User: The target is an excisionase family DNA binding domain-containing protein from Bacillaceae.

Target sequence: MSVDRQTLTAKEVSEYIGVSIDMIYKMVRENSIPYIPVGNRKLFRRESIDQWLMEKEATVTDTKETSEINLSIF

Starting binder: SLEEEIEEARETIIGNLKFFAEENGDAEDILEVVKEAKKISLKELAEKAAKKLKKYDAEDAEDLADIYEKLAKKLEELES

Predicted structure:
């Protein structure tokens, strides 16, 4: 296991990957994004998010990004 | 379609509120919003959710209240 040198908050992940924060919390409760629960906070290892993005890249064309952008960006 | 986007947003809010309530001692006032969530407009749901969440001193409550307040304001603008 490589050493994790950077952890992000949910807000920072939202800004990092360009997805609304309520969608970050949705993915947390669905266990579809890697995170570390610390009390009432969710922390995200940058390396884990990067790897998760790489795995998602193979299916990105099937995602309804337009729908999410229309509501989440508001 | 817009109707599909509205319903997806509604279900996202419902899910996030249920999860929040679970993590916060089955917060009754949050669960009350969930109970009426399908009987009110998305704007009203976002407004009520934001108002209740602001009463909690938790990072996720602050984050969700902020985005739902912005959503309600945006929906108000689109309706006028």
């Amino acid at each position: 296991m490589s050493v994790d040198r950077q952890t992000l908050t949910a807000k920072e992940v939202s800004e990092y990957i360009g997805v609304s924060i309520d969608m970050i919390y949705k993915m947390v409760r669905e266990n579809s994004i890697p995170y570390i629960p610390v009390g009432n906070r969710k922390l995200f290892r940058r390396e884990s998010i990067d790897q998760w993005l790489m795995e998602k890249e193979a299916t990105v064309t099937d995602t309804k990004e337009t729908s999410e952008i229309n509501l989440s960006i508001f | 379609s817009l109707e599909e986007e509205i319903e997806e947003a509604r279900e996202t809010i419902i899910g996030n509120l249920k999860f929040f309530a679970e993590e916060n001692g089955d917060a009754e006032d949050i669960l009350e919003v969930v109970k009426e969530a399908k009987k009110i407009s998305l704007k009203e749901l976002a407004e009520k959710a934001a108002k209740k969440l602001k009463k909690y001193d938790a990072e996720d409550a602050e984050d969700l209240a902020d985005i739902y307040e912005k959503l309600a304001k945006k929906l108000e603008e689109l309706e006028s």

Expert: Every structure and outcome here is a computational prediction, with no laboratory measurement behind it.

User: What does the substitution D60M do in helix 4 of the binder?

Expert: D60M comes out ahead in the prediction and becomes the incumbent, the design to build on and beat. Asp60 and Met60 both lie against the target's Tyr25, but a flexible, nonpolar methionine probably suits that aromatic ring better than a carboxylate does. The binder's Thr12 also shifts from target Lys26 and Arg29 to Asp22.

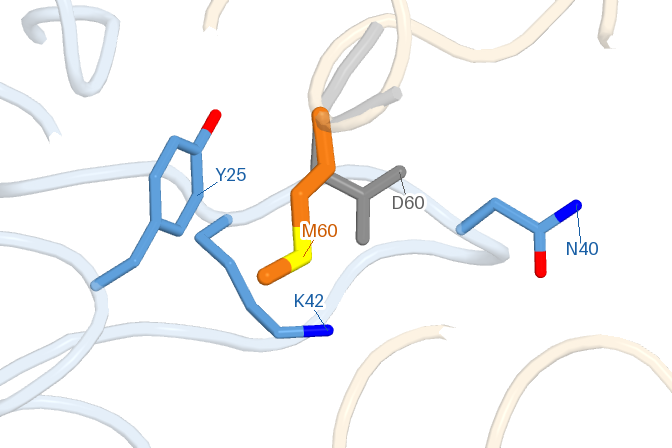
D60M near target Tyr25, Asn40 and Lys42, with the old side chain gray, the new one orange and target residues blue. Here and below, any dashes link polar atoms that lie close in one sampled model; the discussion ignores those that don't recur across predictions.

User: And I67R, further along that helix?

Expert: This mutant is predicted to bind far worse. Ile67 makes a hydrophobic contact with target Ile21, and with arginine the binder has no reliably predicted placement. A long, charged side chain may be hard to accommodate beside that nonpolar surface.

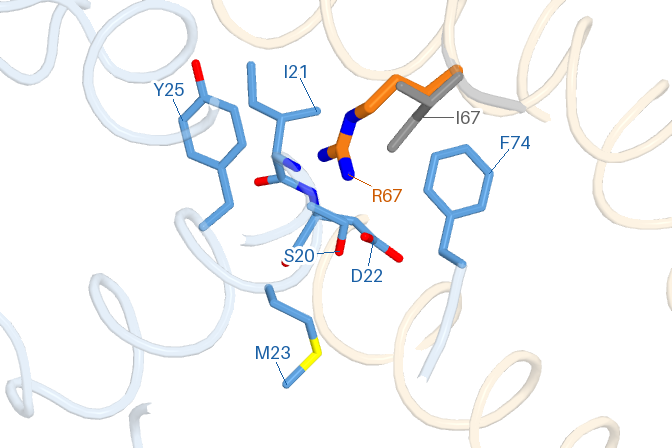
I67R laid onto the earlier design's pose, with target Ile21, Asp22, Tyr25 and Phe74.

User: How do E59G and L64Q fare together?

Expert: Predicted affinity is much lower. Glu59 forms a salt bridge with target Arg41, which glycine only grazes. Leu64 rests on target Asp22 and Tyr25, whereas glutamine keeps just a faint contact with Asp22. Either loss could be responsible, and glycine may also loosen helix 4.

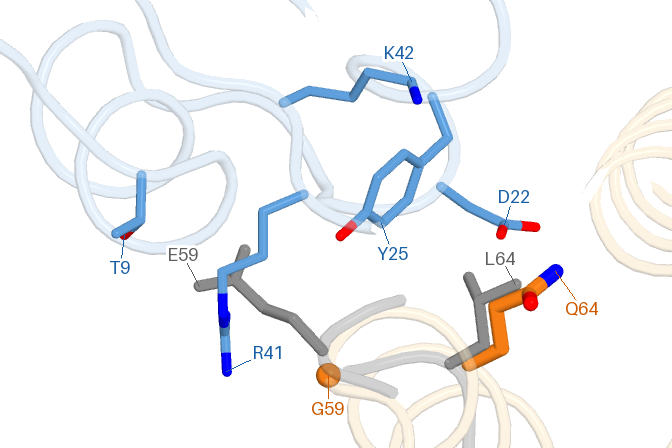
E59G and L64Q with target Asp22, Tyr25 and Arg41.

User: What about M60S?

Expert: It falls far behind the incumbent in the prediction. Serine still meets target Tyr25, but it is small and polar and presumably covers the ring less well than methionine. The binder's Phe19 also loses contact with target Lys42.

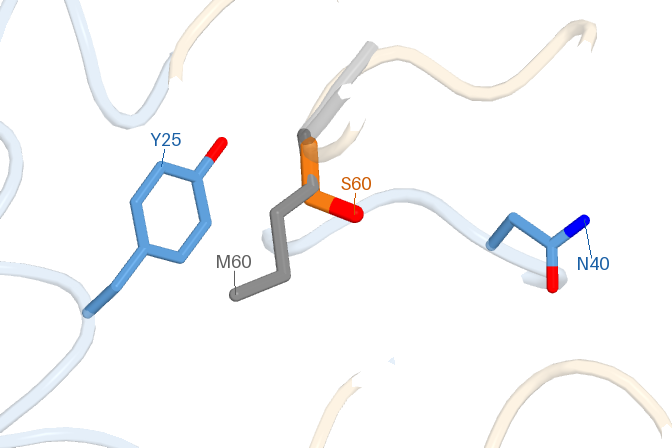
M60S beside target Tyr25 and Asn40.

User: Over in helix 1, what happens with N16A?

Expert: By the model, the mutant is far less likely to bind. Asn16 hydrogen-bonds to the target's Asp22 backbone and to Arg29, while leaning on Tyr25. With alanine, no dependable complex emerges. A methyl group cannot make those hydrogen bonds, which suggests that asparagine helps anchor the helix.

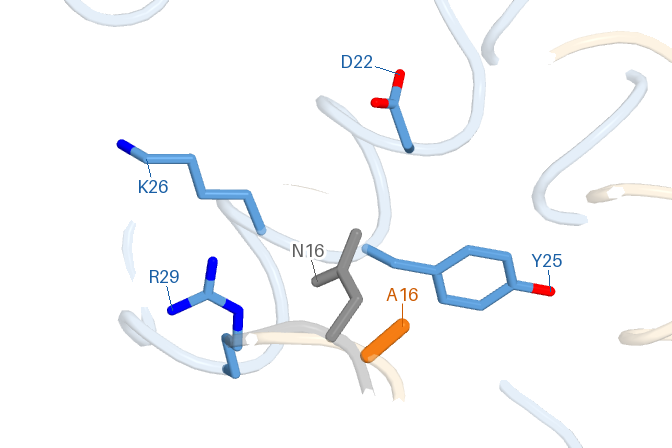
N16A laid onto the earlier design's pose, with target Asp22, Tyr25, Lys26 and Arg29.

User: What is the effect of A9M in the same helix?

Expert: Predicted affinity is about the same, so the incumbent stays. Neither alanine nor methionine makes a lasting contact with the target, leaving the added hydrophobic surface without an evident partner.

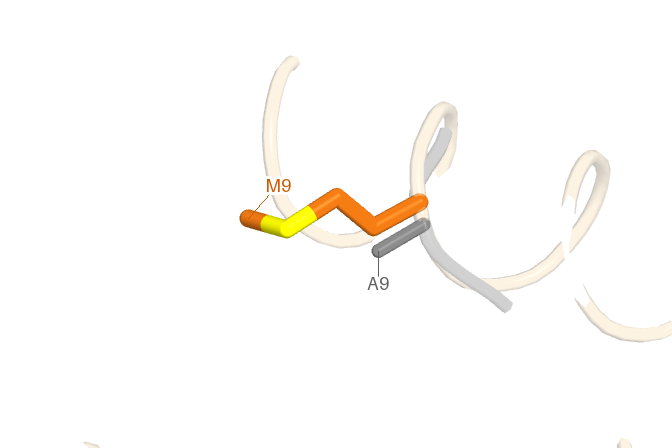
A9M, with no target residue close enough to be drawn.

User: And a charge there, with A9E?

Expert: A9E is roughly level in the prediction and is not kept. Glutamate brings a negative charge close to target Asp22, while binder Thr12 regains contact with target Lys26. Any repulsion between the acids seems mild or offset.

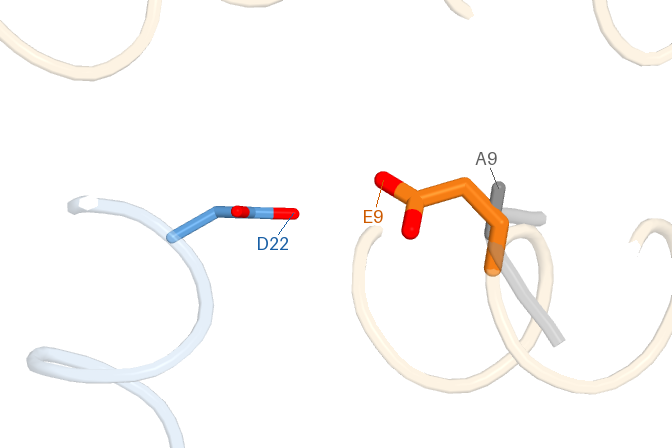
A9E with target Asp22.

User: What comes of pairing G15E with E59L?

Expert: The predicted effect is strongly negative. In helix 1, Glu15 settles against target Arg29, which glycine scarcely reaches. Leu59 still touches target Arg41 but cannot form the salt bridge. Both mutants lacking Glu59 do badly, pointing to that charge pair, though each carries a second substitution.

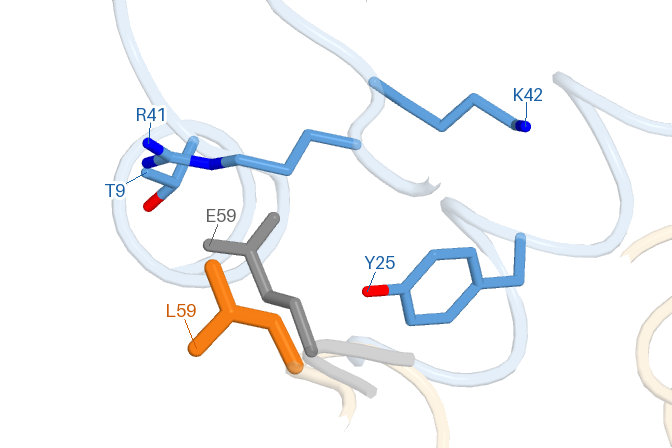
E59L with target Tyr25, Arg41 and Lys42.

User: How about F19L with E23Q, both in helix 1?

Expert: This pair is predicted to bind worse. Phe19 spans target Val28, Arg29 and Lys42, while the smaller leucine reaches only Arg29. Gln23 replaces a salt bridge to target Lys42 with hydrogen bonds to that lysine and the target's Asn40 backbone. Reduced packing, the missing charge or both could account for the drop.

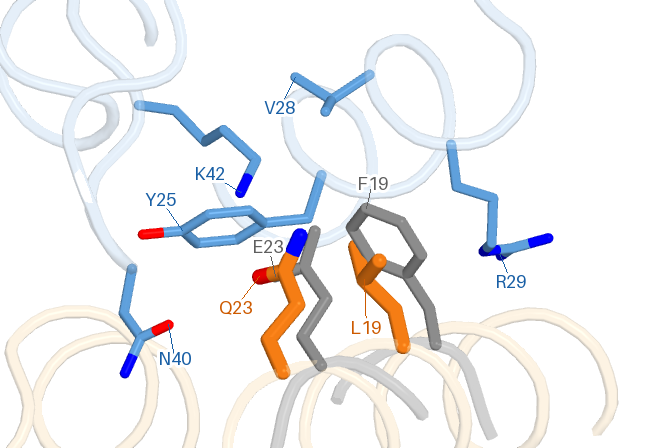
F19L and E23Q with target Val28, Arg29, Asn40 and Lys42.

User: What do A9K and A58D do together?

Expert: Predicted affinity is higher, and both join Met60 in the new incumbent. Neither alanine has a steady partner on the target. Lys9 now forms a salt bridge with target Asp22 and a hydrogen bond to the target's Phe74 backbone, while Asp58, in a loop, hydrogen-bonds to target Asn40. The start of helix 1 also engages, with Leu2 against target Ile69 and Glu5 hydrogen-bonded to target Ser67. Both substitutions find complementary partners, so neither can take sole credit.

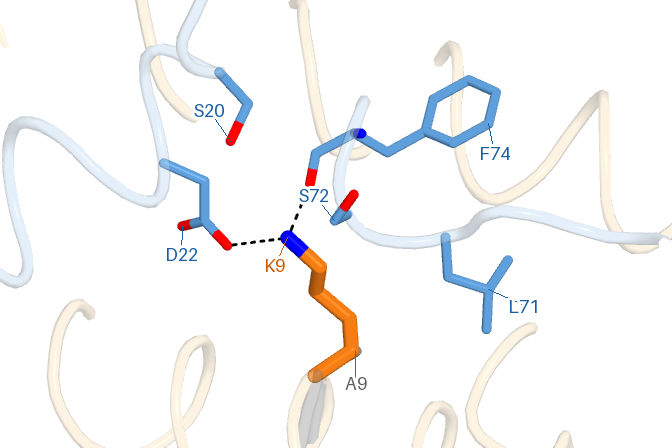
A9K with target Asp22, Ser72 and Phe74, the old binder laid onto the new pose.

User: What if M60D restores the aspartate in this background?

Expert: That mutant comes out far behind in the prediction. Asp60 stays against target Tyr25 and even adds a salt bridge to target Arg41, but the new contacts of binder Leu2 and Glu5 disappear. Methionine has now beaten both aspartate and serine, suggesting that nonpolar cover for the ring matters more than an extra charge pair.

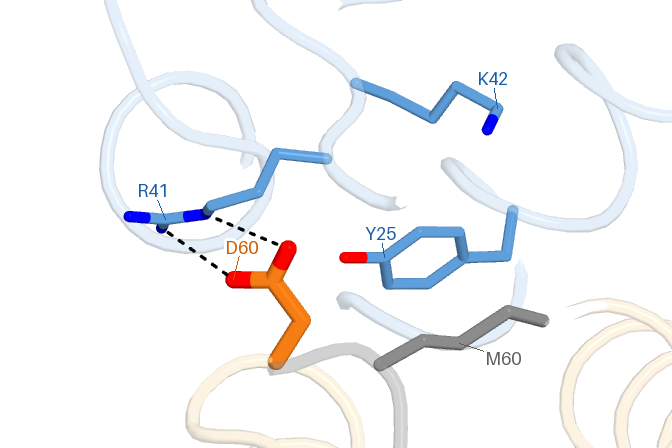
M60D with target Tyr25, Arg41 and Lys42.

User: And K9Y combined with L75H?

Expert: The model makes this mutant less likely to bind. Tyrosine hydrogen-bonds to target Asp22 but gives up lysine's salt bridge and its bond to the target's Phe74 backbone. In helix 4, His75 loses leucine's glancing contact with target Leu71. Binder Leu2 and Glu5 also let go of target Ile69 and Ser67, so the lost charge is only one possible cause.

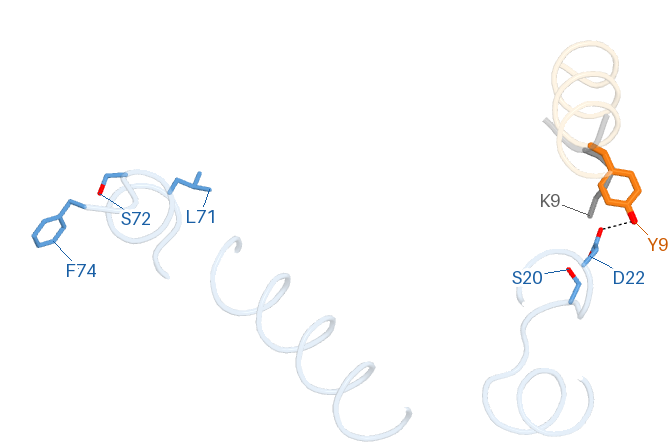
K9Y with target Asp22, Leu71 and Phe74.

User: How does K70R compare?

Expert: Predicted binding is essentially unchanged, and Lys70 stays. Either side chain extends from helix 4 to lie against target Phe74, and both, being long and positive, probably serve alike.

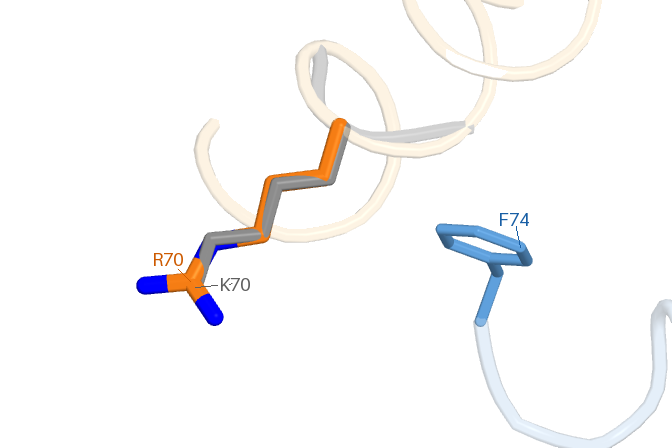
K70R beside target Phe74.

User: What about G15D with L71I?

Expert: Predicted affinity is far lower. Asp15 gains a salt bridge to target Arg29, and binder residue 71 touches target Phe74 as either leucine or isoleucine. Binder Leu2 and Glu5 lose target Ile69 and Ser67, but the contacts do not clearly explain so large a drop. Position 15 may have little room for a side chain, or the beta-branched isoleucine may fit helix 4 poorly.

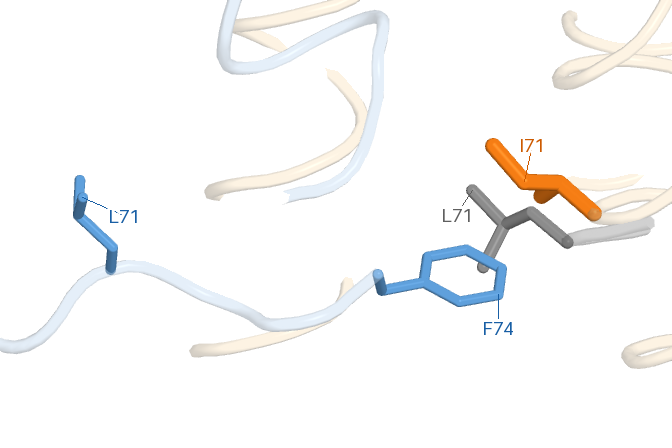
The binder's L71I with the target's Leu71 and Phe74.

User: What happens with Y68W and L78I in helix 4?

Expert: The predicted effect is about neutral, so neither is carried forward. Tryptophan, like tyrosine, offers a ring and a hydrogen-bond donor, and it preserves both the packing and the bond with target Asp22. Ile78 loses leucine's contact with target Ile69 at no apparent net cost.

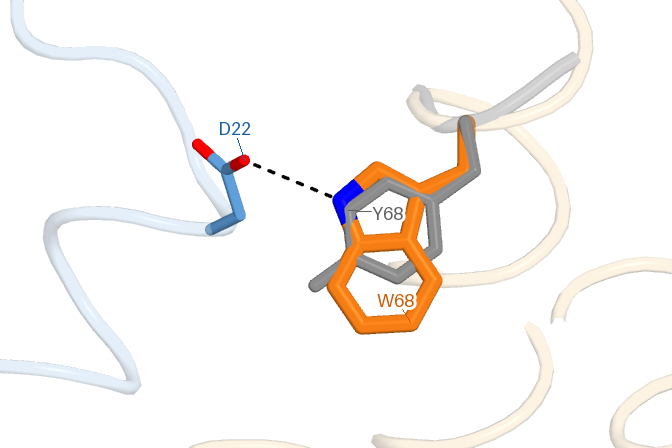
Y68W beside target Asp22.

User: And D63A, in the same helix?

Expert: D63A is predicted to bind worse. Asp63 sits against target Ile21 and Tyr25 and hydrogen-bonds to the tyrosine, whereas alanine keeps only Ile21. Binder Phe19 and Phe20 pick up contacts with that tyrosine, but binder Asp58 loses target Asn40 and Leu2 loses target Ile69. The new contacts apparently cannot make up for those lost.

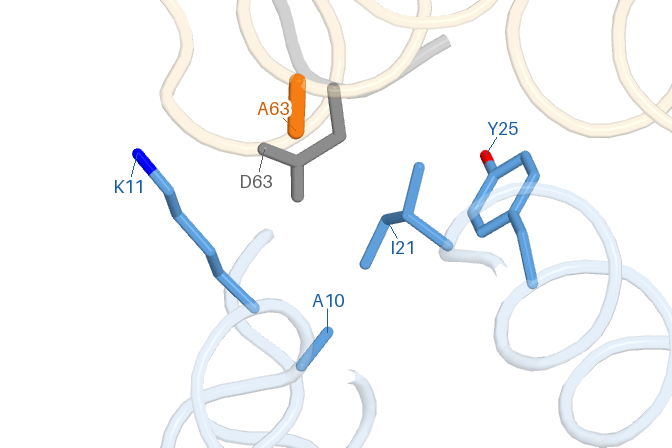
D63A with target Ala10, Lys11, Ile21 and Tyr25.

User: What does I67A do?

Expert: It roughly ties with the incumbent in the prediction and is not adopted. Ile67 contacts target Ile21 and Phe74, while alanine merely brushes Ile21. Arginine's earlier failure therefore probably reflects its charge or bulk more than the absence of isoleucine. Binder Leu2 and Glu5 also release target Ile69 and Ser67 here, so those contacts may contribute little.

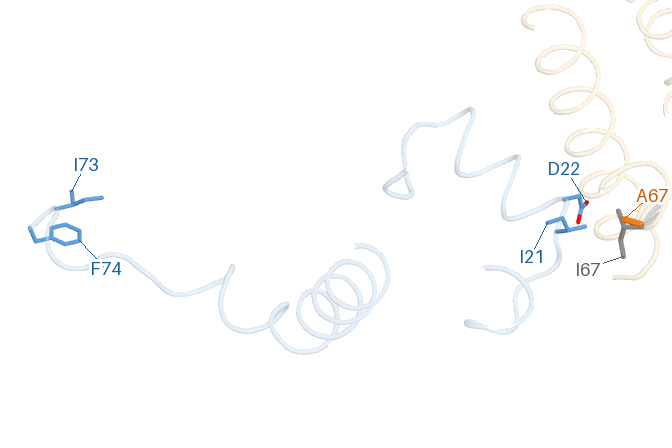
I67A with target Ile21, Asp22, Ile73 and Phe74.

User: Which design is best overall?

Expert: The incumbent carrying A9K, A58D and D60M is predicted to bind far better than the starting binder, and its interface is modelled with confidence.

Final sequence: SLEEEIEEKRETIIGNLKFFAEENGDAEDILEVVKEAKKISLKELAEKAAKKLKKYDDEMAEDLADIYEKLAKKLEELES

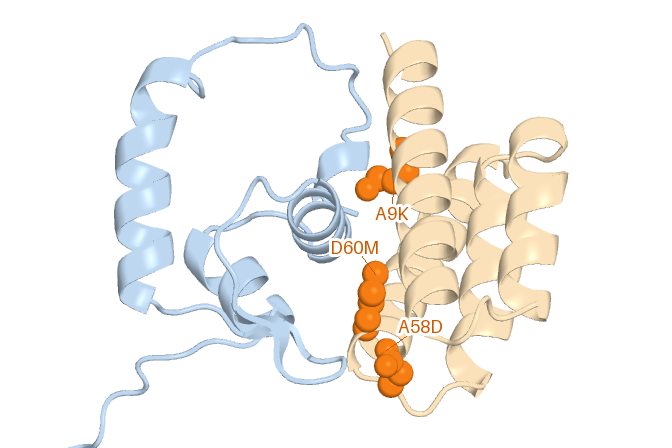
The whole final complex, with the target pale blue, the binder pale orange and side chains that differ from the start as orange spheres.

User: What does this target want from a binder?

Expert: The predictions favor helices 1 and 4 gathered around the target's Tyr25 and Asp22. The clearest preferences are for nonpolar methionine at binder position 60 against Tyr25, aspartate at 63 to hydrogen-bond with that tyrosine, and asparagine at 16 to link target Asp22 and Arg29.

Paired substitutions give less certain support to binder Phe19 and Leu64 for hydrophobic packing, and to complementary polar groups around them: binder Lys9 with target Asp22, binder Glu59 with target Arg41, binder Glu23 with target Lys42, and binder Asp58 with target Asn40.

In the binder, the predictions tolerate alanine at 67, arginine at 70, and tryptophan at 68 together with isoleucine at 78. They disfavor short polar residues at 60, arginine at 67, alanine at 16 or 63, and possibly acidic residues in place of Gly15. An added salt bridge alone does not guarantee higher predicted affinity, so it needs weighing against what the old side chain provides.